User: What surface does the binder cover on this Paenibacillus post-transcriptional regulator?

Target: MAFLPMYQRLAELWTVMQRRQLTDNEKTEMDQCLKLNAKLCWDMAYLENISLMASITADVEWQHEICQEIESLQLGQDKKPGR

Starting antibody Fv: VH: EVQLVESGGGLVKPGGSLKLSCAASGFTFSNYYMSWVRQSPEKRLEWVAEVSQDGSDTYYPDTLTGRFTISRDNAKNTLYLEMTSLRSEDTAMYYCASSDYLREYWGQGTLVTVSA VL: DIVMTQSPSSLAVSVGEKVTMSCRSSQSIASRSGALNYLAWFQQKPGQSPKMLIYWADLLASGVPDRFTGSGSGTDFTLTISSVQAEDLAVYYCKQFYYLDTFGGGTKLEIK

Here is the predicted structure of the unmutated complex.
């Protein structure tokens, strides 16, 4: 799962909220995690939209490139050389 | 409390080799990308190597490929950097860094001096 | 290589003044949609190791004062300190992590 530490931190903070108020630092952490998640969701939605456009073409290479980008984003592989 | 403690630095002659270690604690080591970053005497920062969470993928700048090898041992919570064919321009403070998507932790560094 | 260029190389200000510094990349370090910008800002105080201030161009790292703000996208990025404090004496570096991380040359901030 891509960005697993972000999701784990959100789960931890949500669990804390069930027992007490978050500190100011914890509120900031939750806000930053939600903002990062929003960025990821926006990127994924964009890729899914252009994947739909690619699926109605005969351009198999473009379809393959979009699939690779979606997989890379899901796995968190944004630094690999030659991939 | 997150801690990263580098060791293995020292004085070495040109052409020599060193192996640096970084002991990690206070976080789930296997969830984090690990990297080495060096800082020259002129205070320029240069990323040196990175290894994926499970150790299966490694990355290096083109100028250092073949001389430096990064590895990790997740059972020991330890990151390594093997440096070979050392040159005077490799003289630097070597930092271990641990990254998640919200923050990055750095050790205090270990000094490597390459001098005749 | 993605070259990161910081400006100015140094500046001196008084406590309470607003400071803005620039980081520019030689190519885009944004995701295809533009939502993810692969840039981080670091602070290095004298005698200390670097500390991350901003991640993903505009996300404040935990424990960092909110007087620090990151902004920008694509190739042009800005770090702003809204009201400089004496403890902000440091060198500030940007780093791209889009492809094979590279750092800028740094901006040295001095307090008058």

Reply: A largely helical face, where Leu36, Leu40 and Tyr46 lie among charged residues such as Lys39, Asp43 and Glu69. All structures and outcomes here are computed, not measured. Binder residues carry VH or VL, numbered sequentially along each chain; the rest are the target's.

User: VH Tyr33, in CDR-H1, has no steady contact. Is tryptophan in its place bad news for binding?

Reply: Neither good nor bad, as predicted. The larger ring reaches Lys80 without evident benefit, so the starting design remains the current lead.

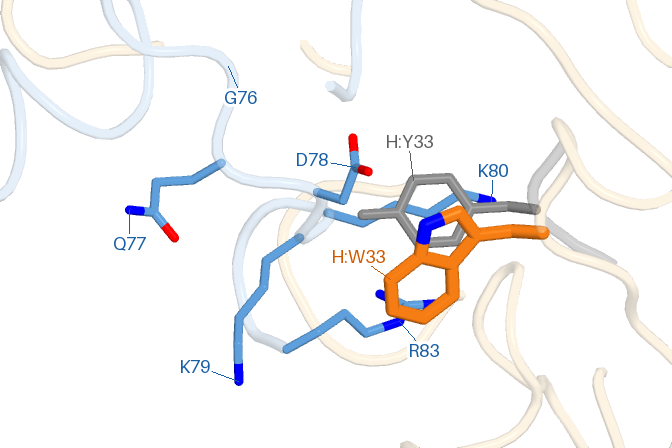
Tryptophan in place of VH Tyr33 near Lys80, with the old side chain gray, the new orange and target residues blue. These views use one predicted model apiece and draw its polar contacts as dashes; the discussion ignores those that don't recur across predictions.

User: VL Asp101, in CDR-L3, also lacks a steady contact. Which way does binding move with tyrosine there?

Reply: Sharply downward in the prediction, with no reliable pose. Lost charge or added bulk may matter, but the contacts don't explain it.

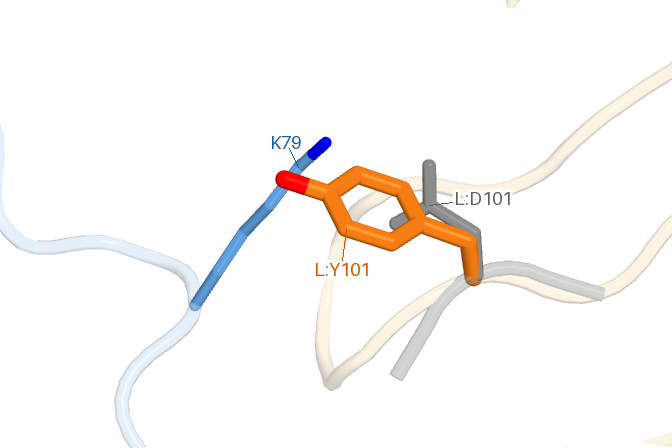
Tyrosine in place of VL Asp101, overlaid on the earlier pose, near Lys79.

User: VL Leu36, in CDR-L1, rests against Lys39, Leu40 and Asp43. How would you describe the impact of valine?

Reply: Negative, the model suggests, and the pose becomes uncertain. Valine may be too short to fill that space.

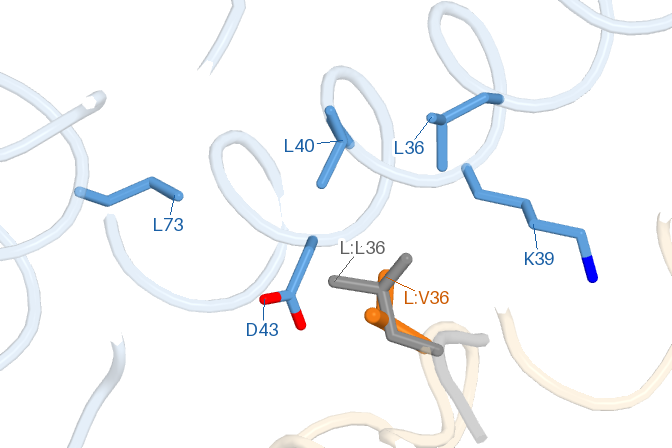
Valine in place of VL Leu36, near Lys39, Leu40 and Asp43.

User: VL Ser31 hydrogen-bonds to Asp43. Does threonine compromise recognition?

Reply: No, predicted recognition improves, making this candidate the current lead. Threonine keeps the bond and also nestles against Asp43, probably through its extra methyl group.

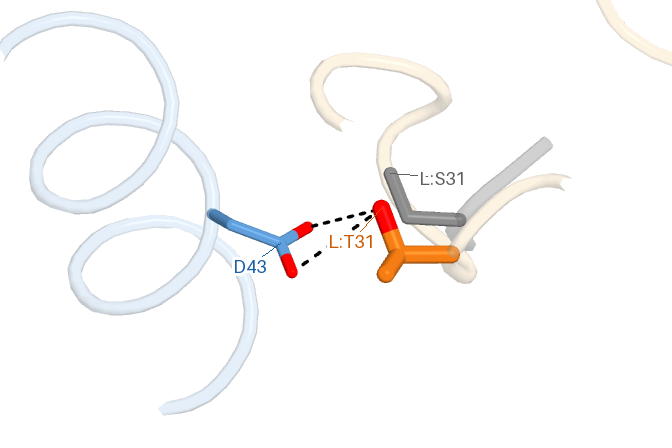
Threonine in place of VL Ser31, beside Asp43.

User: VL Ser33 bonds to Asp43 too, and touches Tyr46. Is glycine bad news?

Reply: No, it's predicted to be good news, and it carries forward. Glycine only grazes those residues, but backbone hydrogen bonds appear from VL Arg32 to Glu69, VL Gly34 to Asp43 and VL Ala35 to Lys39. Its flexibility may let the loop settle closer.

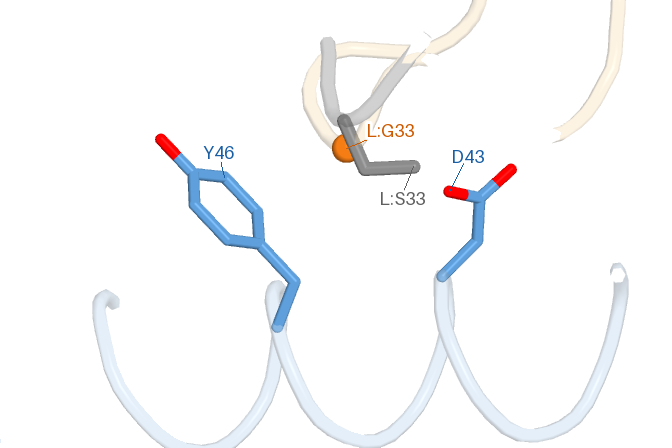
Glycine in place of VL Ser33, near Asp43 and Tyr46.

User: VH Tyr59, in CDR-H2, leans on Arg83. Which direction does arginine take binding?

Reply: Neither, in the prediction, so the current lead stays. Arginine leaves Arg83 and just brushes Asp78, suggesting the ring's contact is dispensable.

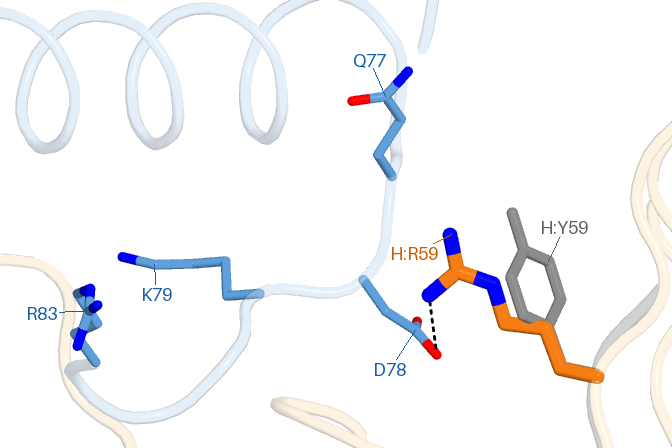
Arginine in place of VH Tyr59, near Asp78 and Arg83.

User: VH Tyr101, in CDR-H3, contacts Ala2 and Phe3; VL Tyr99 has no steady partner. What is the impact of phenylalanine at both?

Reply: Negative, by prediction. VH Phe101 adds contacts with the target's Leu36 and Gln77, and VL Phe99 skims Pro81, while VH Leu102 loses Pro5. Either missing hydroxyl could be responsible.

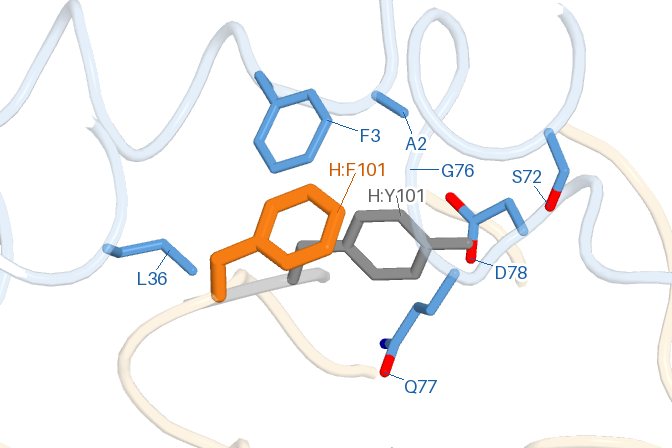
Phenylalanine in place of VH Tyr101, near Ala2, Phe3, Leu36 and Gln77.

User: Does phenylalanine in place of VL Tyr99 alone compromise recognition?

Reply: No, modelled recognition is essentially unaffected, and the current lead stands. The ring lies against Gly82. That points to the VH Tyr101 substitution, or the combination, as the previous candidate's problem.

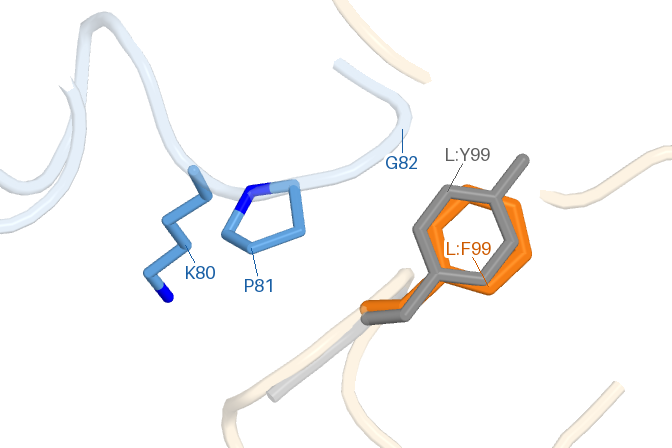
Phenylalanine in place of VL Tyr99, near Pro81 and Gly82.

User: Is aspartate in place of VH Tyr59, the Arg83 contact, bad news?

Reply: Neither good nor bad in the model, and it isn't kept. Aspartate finds no steady partner. With either charge tolerated, this position probably contributes little.

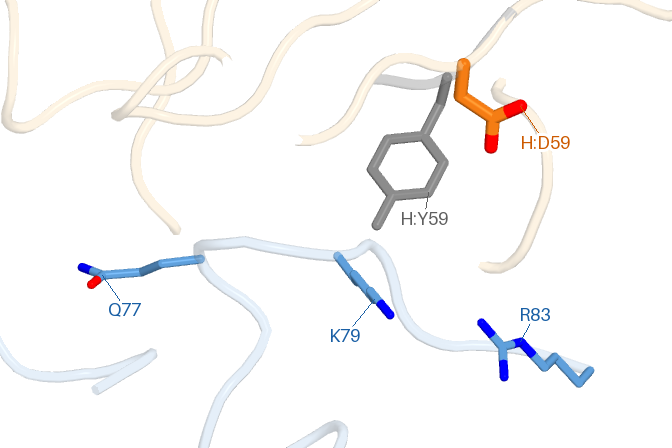
Aspartate in place of VH Tyr59, near Arg83.

User: VL Tyr98 lightly brushes Lys80 and Pro81. Which way does phenylalanine shift binding?

Reply: No shift is predicted, so tyrosine stays. The ring settles on Pro81, and the hydroxyl seems unimportant.

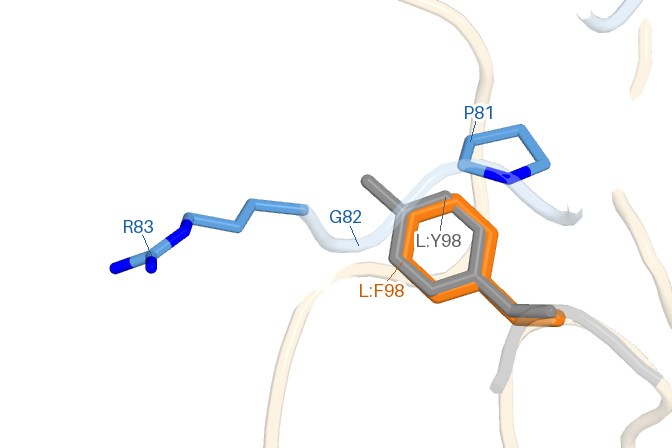
Phenylalanine in place of VL Tyr98, beside Pro81.

User: VH Ser99 has no steady contact; VL Ala35 touches Lys39, its backbone bonding to Lys39 and Asp43. What is the impact of phenylalanine and arginine, respectively?

Reply: Positive, as computed, and this becomes the current lead. VL Arg35 keeps the backbone bonds, lies along Trp42 and forms a salt bridge with Asp43. VH Phe99 only grazes Gln77, while VH Tyr33 gains a hydrogen bond to Asp78. Arginine's reach and charge suit this acidic spot, but neither substitution can be credited alone.

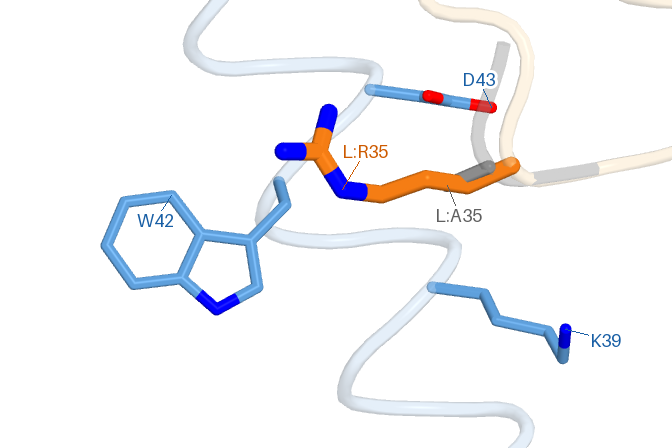
Arginine in place of VL Ala35, near Lys39, Trp42 and Asp43.

User: VL Leu59, in CDR-L2, sits against the target's Lys35, Leu36 and Lys39; VL Tyr99 now touches Gly82. Do lysine and leucine, respectively, compromise recognition?

Reply: Yes, severely in the prediction, leaving no dependable pose. A lysine among target lysines could be repelled, though losing the aromatic ring may also matter.

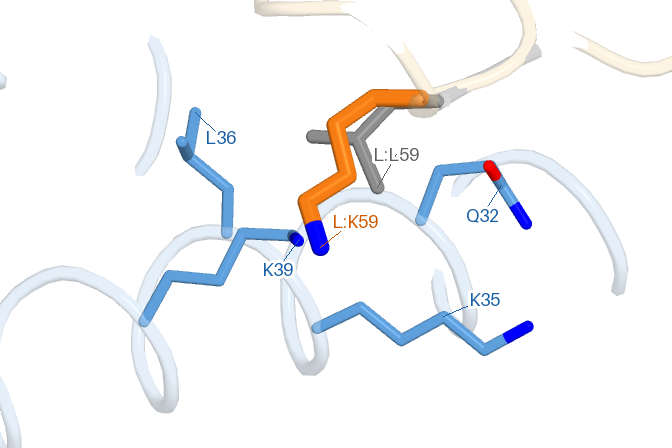
Lysine in place of VL Leu59, overlaid on the earlier pose, near Lys35, Leu36 and Lys39.

User: VL Arg35 engages Lys39, Trp42 and Asp43; VL Asn37 has no steady contact. Are glycine and glutamine, respectively, bad news?

Reply: Yes, very bad news in the model. Glycine retains just a backbone bond to Asp43, glutamine finds no partner, and VH Tyr33 loses Gln77 and Asp78. Removing arginine's salt bridge and packing is the likelier cause, though it isn't isolated.

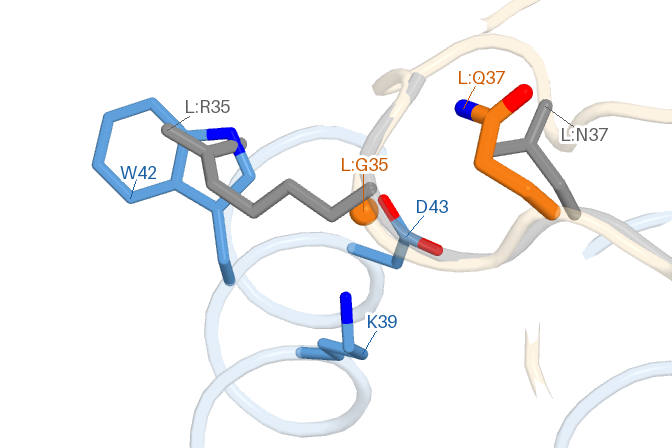
Glycine in place of VL Arg35 and glutamine in place of VL Asn37, near Lys39, Trp42 and Asp43.

User: VH Glu50 forms a salt bridge with Arg83, which VH Tyr59 also touches. Where does binding go with aspartate and leucine, respectively?

Reply: Downward, by prediction. Aspartate pairs with Lys80 instead, leucine meets Lys80 and Pro81, and VH Tyr33 loses its hydrogen bonds. Since VH Tyr59 tolerates other substitutions, I tentatively suspect the shorter acid.

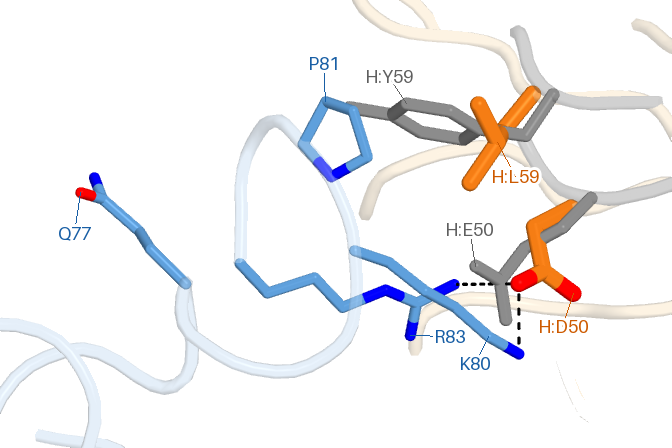
Aspartate in place of VH Glu50 and leucine in place of VH Tyr59, near Lys80, Pro81 and Arg83.

User: What is the impact of phenylalanine in place of VL Leu59, against the target's Lys35, Leu36 and Lys39?

Reply: Negative, in the model. The ring keeps those neighbours and adds Gln32, but VH contacts rearrange, with VH Tyr33 losing its bonds and VH Asp100 leaving Pro5. Extra bulk may nudge the whole binder.

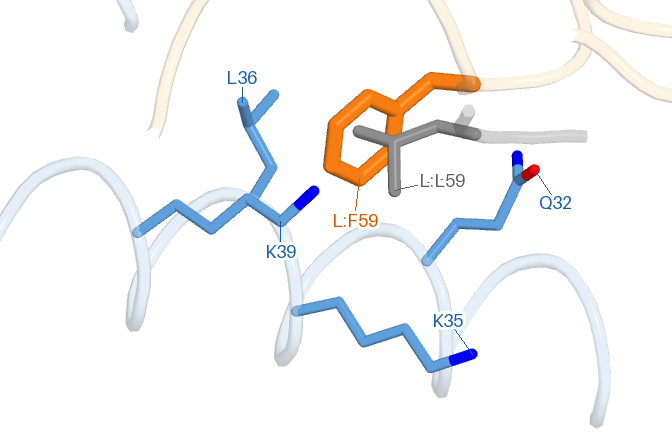
Phenylalanine in place of VL Leu59, near Gln32, Lys35, Leu36 and Lys39.

User: VL Arg32 lies against Tyr46 and Leu47, with salt bridges to Glu65 and Glu69. Does valine compromise recognition?

Reply: Yes, predicted recognition suffers greatly. Valine preserves the packing and the backbone bond to Glu69, but the salt bridges vanish, as does that between VL Arg35 and Asp43. Positive charge therefore seems crucial here.

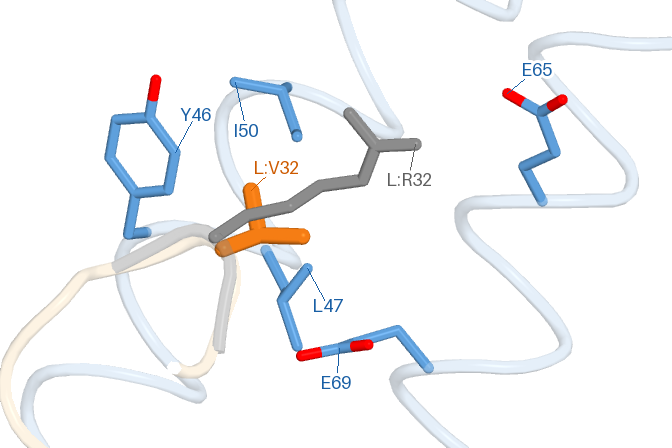
Valine in place of VL Arg32, near Tyr46, Leu47, Glu65 and Glu69.

User: Which candidate is best overall?

Reply: The one combining VL Thr31, VL Gly33, VL Arg35 and VH Phe99. Its modelled interface is confident, and its predicted binding is far better than the starting design's.

Its sequences: VH: EVQLVESGGGLVKPGGSLKLSCAASGFTFSNYYMSWVRQSPEKRLEWVAEVSQDGSDTYYPDTLTGRFTISRDNAKNTLYLEMTSLRSEDTAMYYCASFDYLREYWGQGTLVTVSA VL: DIVMTQSPSSLAVSVGEKVTMSCRSSQSIATRGGRLNYLAWFQQKPGQSPKMLIYWADLLASGVPDRFTGSGSGTDFTLTISSVQAEDLAVYYCKQFYYLDTFGGGTKLEIK

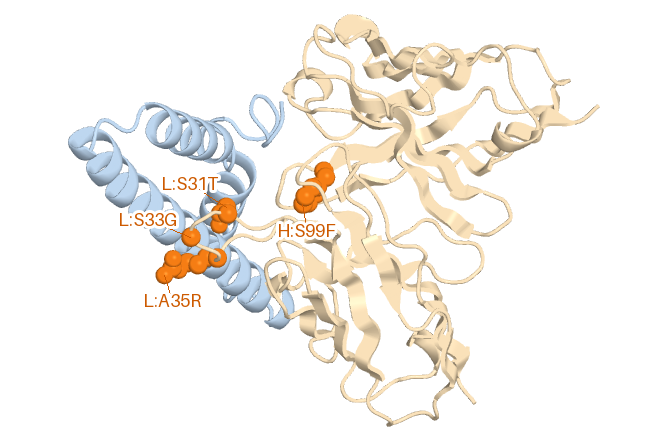
The final complex, target pale blue and binder pale orange, with side chains that differ from the start as orange spheres.

User: What does this target want from a binder?

Reply: The predictions favor a closely seated CDR-L1 that brings positive charge to the acidic residues: VL Arg32 for Glu65 and Glu69, and probably VL Arg35 for Asp43. VL Thr31 supplies a hydroxyl for Asp43, and VL Gly33 appears to permit backbone bonding. Medium-sized hydrophobic side chains suit VL Leu36 and VL Leu59, on either side of Lys39.

They also favor keeping VH Tyr101 against Phe3, and the acids VH Glu50 and VL Asp101, which in the final model pair with Arg83 and Lys80. VH Tyr59 is forgiving, and VL Tyr98 and VL Tyr99 can each spare the hydroxyl. Avoid stripping the CDR-L1 arginines, shortening VL Leu36, putting tyrosine in place of VL Asp101, or giving VL Leu59 more bulk or, probably, a positive charge.